Side-chain choices in a minibinder against an N-acetyltransferase

How can a small helical protein fit a surface that mixes oily side chains, exposed backbone and positive charges? This site on an N-acetyltransferase, built mostly from loops, poses that problem for a 64-residue minibinder. Every structure and binding outcome described here comes from computational prediction rather than measurement.

Target sequence: MSARIHPSAEVHTLAKIGEGSQVWHQAQIRERAELGDNCIVGKNVYVDFEVCIGNNCKLQNNVSIFHGARLEDGVFVGPHAVLLNDKLPRAINPDGTPKSAADWIVSGVTVGYGASIGGRAVILPGVTIGRWAMVGAGAVVTKDVPDNALVYGNPARVHGYVDSAGNRMDPG

Starting binder sequence: SEDEFADEAAYERLEFDDLAAMFEVFYREGVSLEEAQASFGDVLGEYPQAPEYFEQFAQRVQQQ

Each step makes one or more replacements in the working design, the best binder so far, and is compared with it.

Q: What does V43->W do in the binder's second helix?

A: It is computed to be unfavorable. Valine rests against target G119 and R120, whereas the tryptophan variant cannot be placed reliably on the target. A large indole ring may not fit so close to the target's backbone. V43 stays.

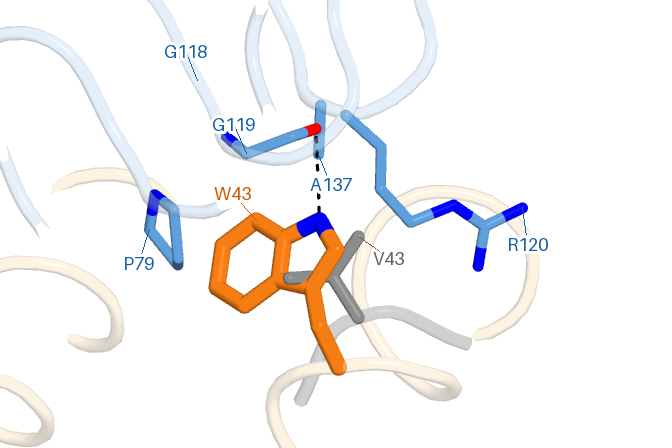
V43->W near target G119 and R120, with the old side chain in gray, the new one in orange and target residues in blue. Throughout, dashed lines are the polar contacts of just the one model drawn; a bond that most other predictions lack is treated as absent in the text.

Q: How does D18->L, in the first helix, fare?

A: The modelled interaction gets weaker. Aspartate forms a salt bridge with target K58 and touches F76; with leucine, the binding arrangement becomes uncertain. Leucine could suit an aromatic neighbor but cannot pair with lysine, which suggests that the charge matters. D18 is kept.

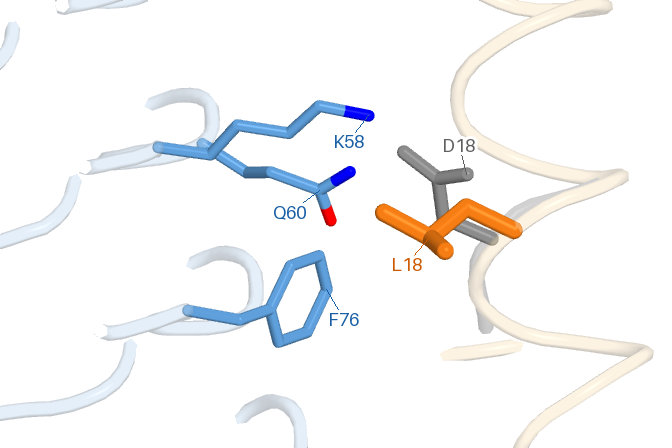
D18->L laid onto the earlier design's pose, with target K58, Q60 and F76.

Q: What follows from F26->I, farther along that helix?

A: This replacement is predicted to be damaging. Phenylalanine spans target M134, G136, L150 and Y152, and isoleucine yields no dependable complex. Although also hydrophobic, the shorter, branched side chain probably cannot cover this patch as a flat ring does. F26 remains.

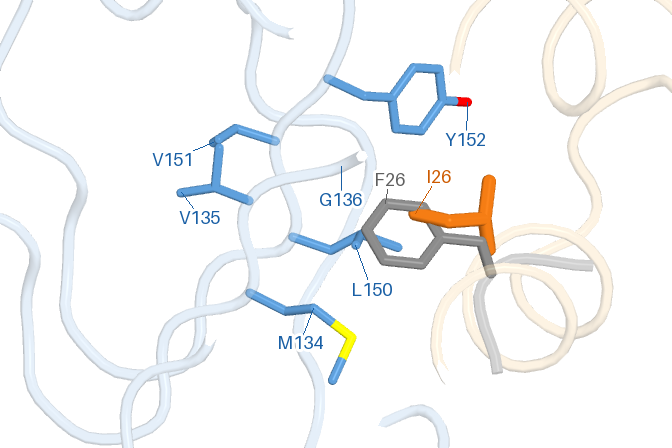
F26->I among target M134, G136, L150 and Y152.

Q: What is the effect of E4->Y in the binder's opening loop?

A: It is predicted to be tolerated, with no clear gain. Glutamate's salt bridge to target R4 gives way to a hydrogen bond from tyrosine, which still lies against the arginine. One polar interaction seems to substitute for the other. The working design keeps E4.

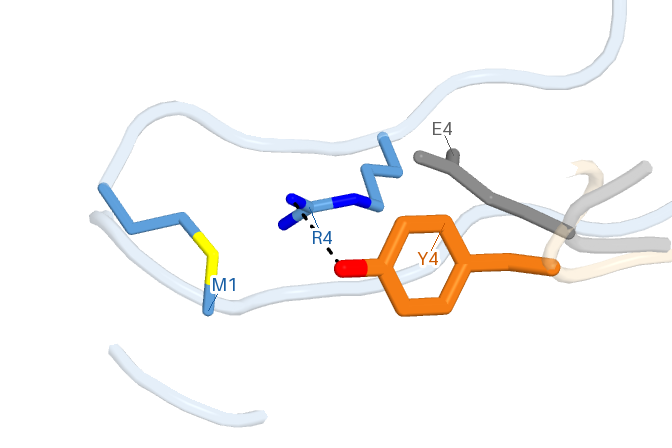
E4->Y beside target M1 and R4.

Q: What happens with V25->A in the first helix?

A: The modelled interaction is about the same. Valine touches target M134 and G166, while the smaller alanine reaches only M134. The glycine contact apparently contributes little from this position. V25 stays.

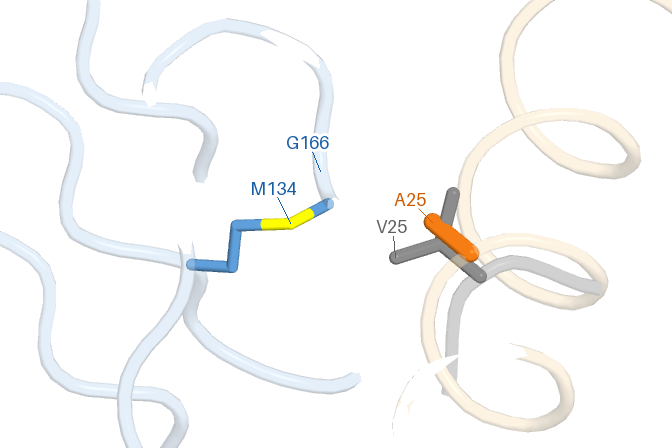
V25->A with target M134 and G166.

Q: How does V31->F, in the loop between the helices, compare?

A: It is computed to be neutral. Either side chain leans on target Y152, and the larger ring finds no additional partner, which may be why the extra bulk earns nothing. V31 is retained.

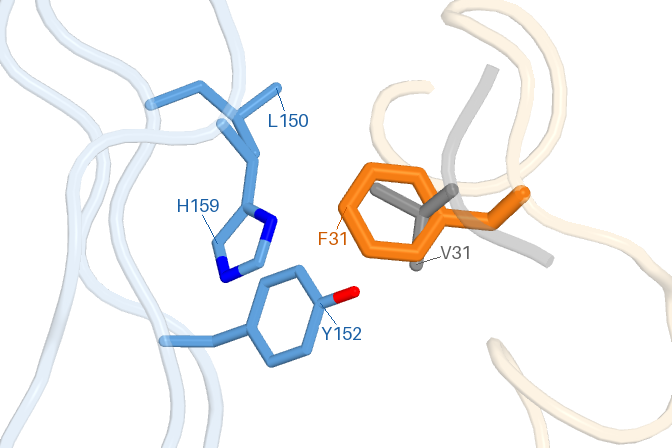
V31->F near target L150, Y152 and H159.

Q: What comes of S39->L in the second helix?

A: Predicted binding hardly changes. Serine's hydrogen bond to the backbone of target A137 is exchanged for nonpolar contact with Y152, and elsewhere binder E12 loses its salt bridge to target K43. The gain and losses may roughly cancel. Leucine is not adopted.

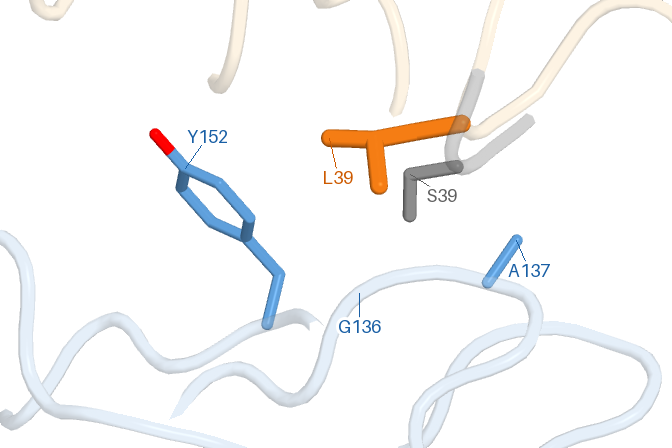
S39->L alongside target G136, A137 and Y152.

Q: What does the charge reversal E4->R do in the opening loop?

A: It is predicted to be tolerated, without benefit. The salt bridge to target R4 becomes a close approach of like charges, but the new arginine also touches and hydrogen-bonds to target Q22, and binder M22 picks up target V135. Together with the tyrosine result, this suggests that the salt bridge is dispensable. E4 stays in place.

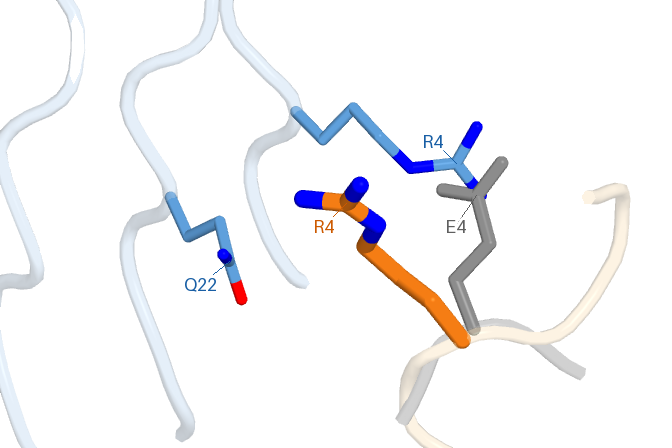
E4->R next to target R4 and Q22.

Q: How does Y47->F, in the loop after the second helix, turn out?

A: The computed effect is negligible. Tyrosine only grazes target P79, and phenylalanine makes no consistent contact. Removing a hydroxyl at the fringe of the interface would be expected to matter little. The working design is still the starting sequence.

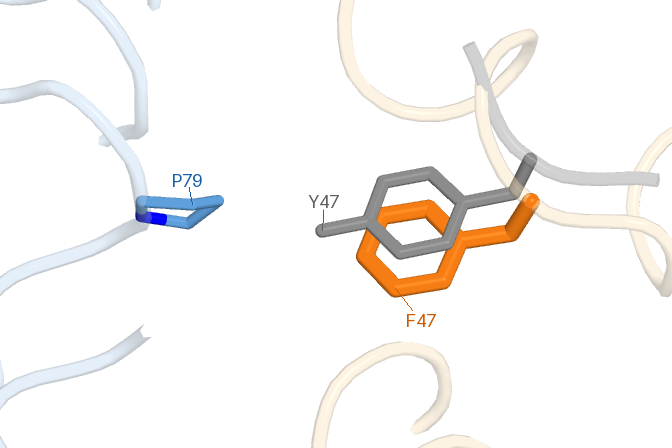
Y47->F with target P79.

Q: What is the result of A6->F in the opening loop?

A: The modelled interaction gets stronger. Alanine has no lasting contact, whereas phenylalanine settles against target R4, I5, H6, W24 and H25. The ring probably helps by covering a partly aromatic surface that a methyl group cannot reach.

Its neighbors adjust: binder E8 now presses against target K43, binder E4 leaves target R4, and binder F5 leaves target I5. F6 enters the working design.

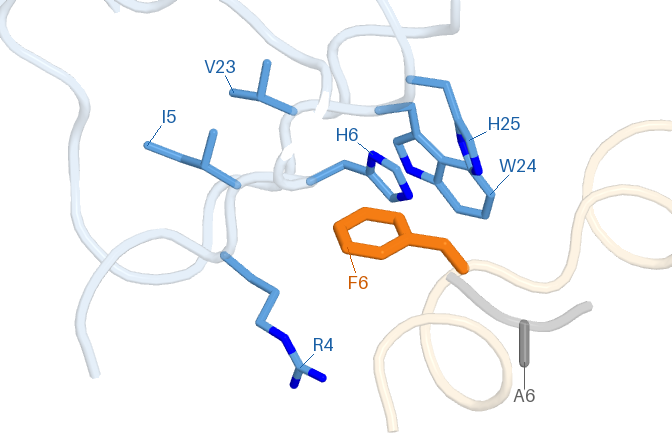
A6->F, with the old binder laid onto the new pose, near target R4, I5, H6, W24 and H25.

Q: What happens with F6->H/R28->K/D42->S, spread across the opening loop and both helices?

A: The combination is predicted to be severely damaging. Beforehand, F6 covers the patch around target W24, R28 hydrogen-bonds to the backbone of target G166, and D42 just brushes target R120. Afterward, no reliable placement emerges. A more polar ring at position 6 is a plausible cause, but the replacements cannot be judged separately. None is kept.

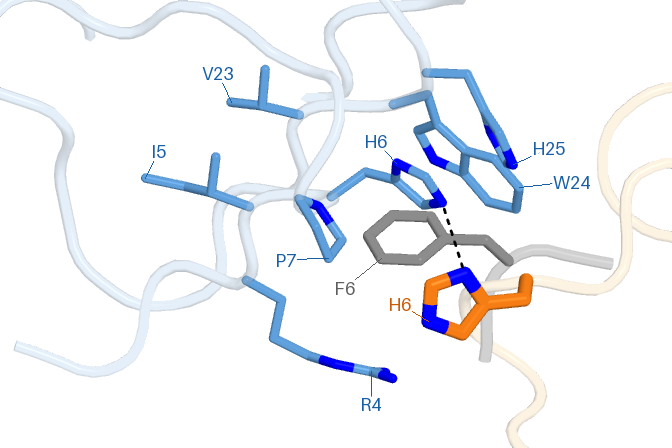
F6->H amid target R4, I5, H6, W24 and H25.

Q: How does E2->W/E8->T/L19->H, in the opening loop and first helix, fare?

A: It is computed to be highly unfavorable, and the complex is left poorly defined. In the working design, E2 and E8 form salt bridges with target R4 and K43 respectively, E8 also hydrogen-bonds to target H25, and L19 lies against target P79. Removing the acids or making position 19 polar could each contribute. The set is dropped.

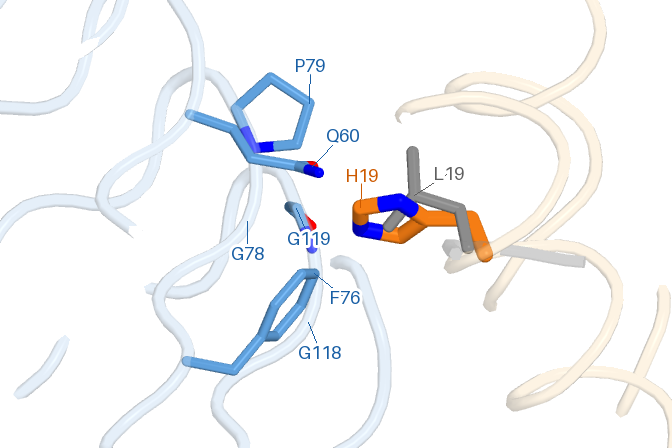
L19->H near target Q60, F76 and P79.

Q: What about E8->H/F26->W/E29->H, all in the first helix?

A: The modelled interaction gets much weaker, with no trustworthy geometry to inspect. Before the change, E8 engages target H25 and K43, F26 covers the patch between target M134 and Y152, and E29 touches target V162, N167 and R168 while hydrogen-bonding to the R168 backbone. Lost charge and crowding by tryptophan are possible reasons, though neither is isolated. The working design stands.

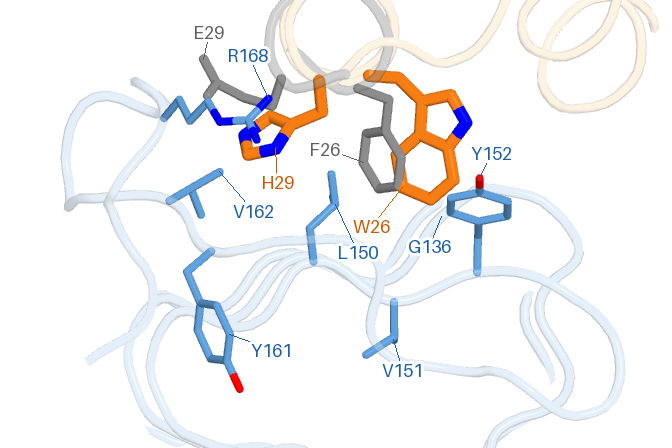
E29->H and F26->W with target G136, L150, Y152, V162 and R168.

Q: What does M22->F do in the first helix?

A: It is computed to be unfavorable. Phenylalanine meets the same target residues as methionine: F76, S116, G118 and M134. The losses lie elsewhere, as binder E15 leaves target P79, binder D18 loses a hydrogen bond to target Q60, and binder F26 leaves target M134. A rigid ring may displace its neighbors where flexible methionine adapts. M22 stays.

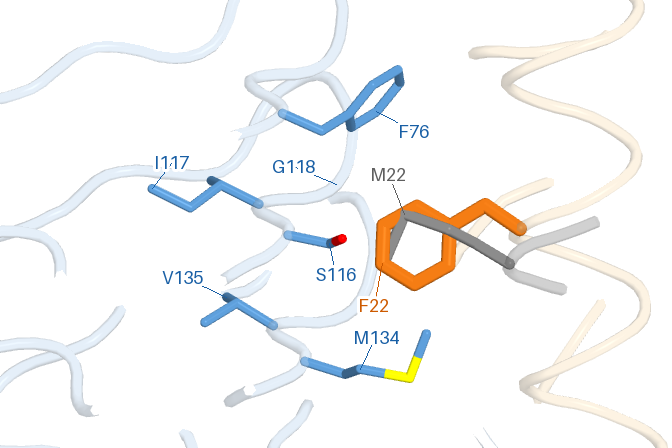
M22->F against target F76, S116, G118 and M134.

Q: How does V25->I, a turn along the same helix, compare?

A: Predicted binding is essentially unchanged. Isoleucine touches target M134 and G166 just as valine does. Since alanine is also tolerated, this position seems fairly indifferent to modest changes in size. V25 is kept.

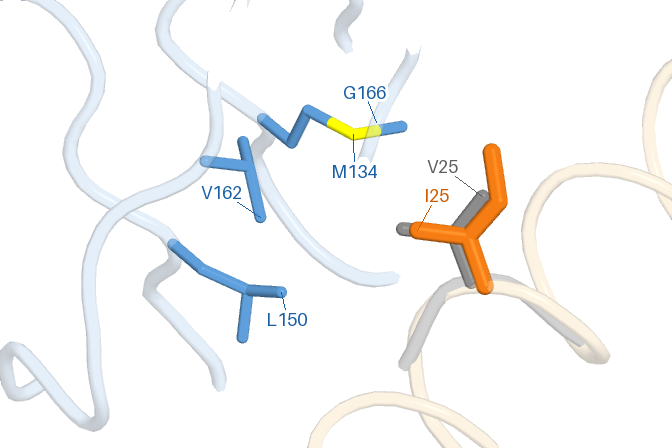
V25->I near target M134, L150, V162 and G166.

Q: What follows from E29->N at the end of the first helix?

A: This replacement is predicted to be advantageous. Asparagine preserves glutamate's contacts with target V162 and R168, including the hydrogen bond to the R168 backbone. It trades contact with N167 for L150 and adds a hydrogen bond to the G166 backbone. An amide can donate as well as accept hydrogen bonds, which probably suits this loop better than a carboxylate. N29 is carried forward.

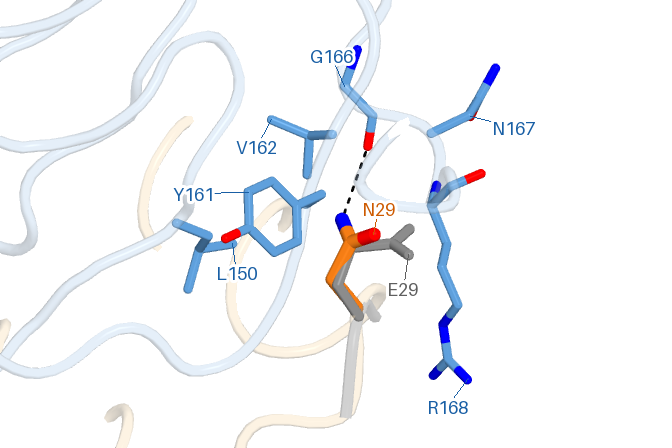
E29->N beside target L150, V162, G166, N167 and R168.

Q: What is the effect of F40->L in the second helix?

A: The modelled interaction becomes far weaker. Phenylalanine lies across target G136 and A137, but leucine reaches only A137. Binder E12 also loses its salt bridge to target K43, and binder N29 loses touch with target V162. Glycine leaves the backbone exposed, and a flat ring probably covers it better than a branched chain. F40 remains.

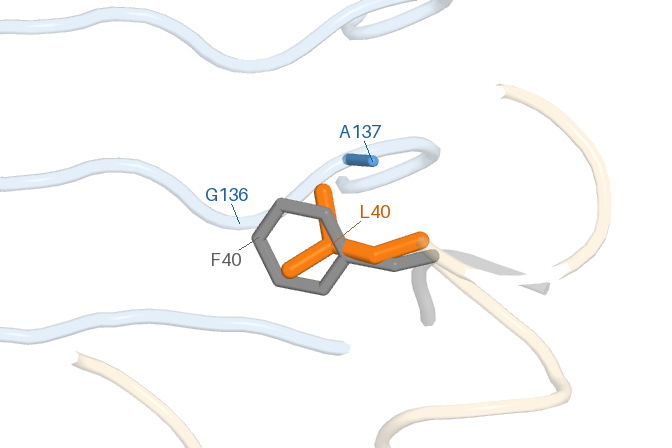
F40->L with target G136 and A137.

Q: How does F5->W/Y11->R/E15->D, in the opening loop and first helix, turn out?

A: Together they are computed to be favorable. W5 keeps phenylalanine's contact with target R4 but not Q22, and R11 keeps tyrosine's contacts with target W24 and I40 but not N61. Where E15 touches target Q60, N61 and P79 and hydrogen-bonds to the N61 backbone, D15 touches only Q60, hydrogen-bonding to it through the binder's backbone.

Elsewhere, binder M22 gains target I117 and binder D42 forms a salt bridge with target R120. Binder E8 loses its hydrogen bond to target H25 and its packing against target K43, and binder E12 loses its salt bridge to that lysine. These mixed changes do not readily explain the gain or single out one replacement. All three join the working design.

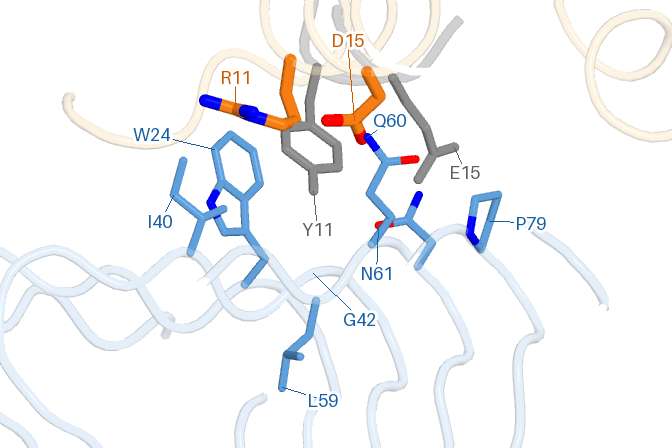
Y11->R and E15->D near target W24, I40, Q60, N61 and P79.

Q: What happens when D15->E alone restores the longer acid in the first helix?

A: The reversal is predicted to be damaging. Glutamate still touches target Q60 and regains N61 and P79, exchanging aspartate's hydrogen bond with Q60 for one to the N61 backbone. Binder W5 gains target Q22, and binder E8 recovers its lost interactions with target H25 and K43. However, the salt bridge between binder D42 and target R120 disappears.

This comparison isolates a preference for aspartate when W5 and R11 are present. The shorter chain may let the whole binder seat better, even though it touches less itself. D15 stays.

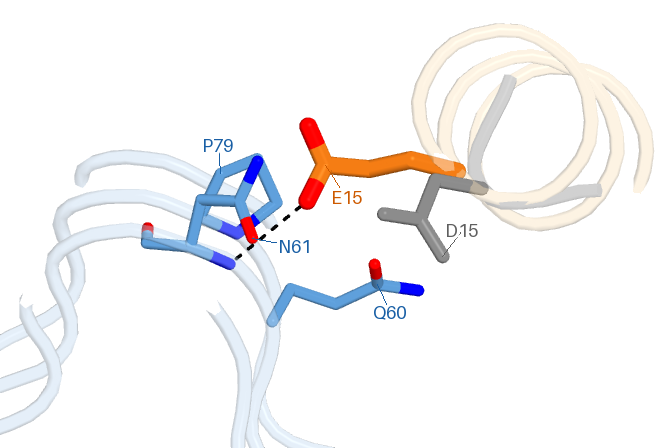
D15->E with target Q60, N61 and P79.

The best design overall carries F5->W/A6->F/Y11->R/E15->D/E29->N. Its modelled interaction is far stronger than that of the start, and its interface is predicted with confidence.

Final binder sequence: SEDEWFDEAARERLDFDDLAAMFEVFYRNGVSLEEAQASFGDVLGEYPQAPEYFEQFAQRVQQQ

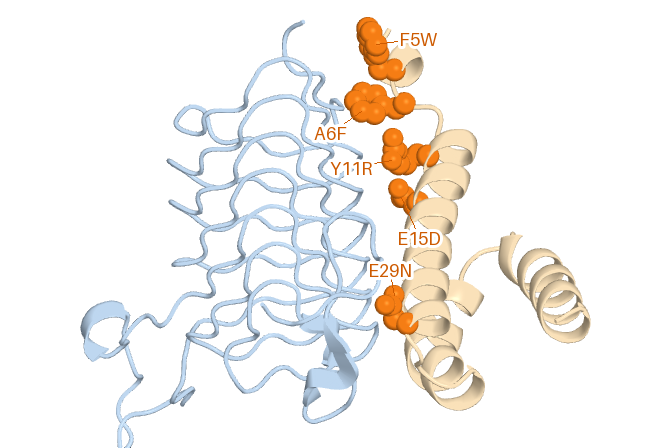
The whole final complex, with the target in pale blue, the binder in pale orange and side chains that differ from the start as orange spheres.

What does this target want from a binder? The predictions favor phenylalanine at binder position 6 against target H6 and W24, at 26 between target M134 and Y152, and at 40 over target G136 and A137. Alongside these rings they favor flexible methionine at 22 and compact valine at 43. Among polar residues, they favor an acid at 18 facing target K58, the short acid aspartate at 15 beside target Q60, and asparagine at 29 to meet the backbone of target G166 and R168. Binder W5 and R11 belong to the best design, but their individual value is unresolved.

Binder positions 4, 25, 31, 39 and 47 accept the replacements tried with little computed effect. The predictions argue against trading the rings at 26 or 40 for branched aliphatic chains, putting bulky aromatics at 22 or 43, making 18 hydrophobic, or lengthening the acid at 15.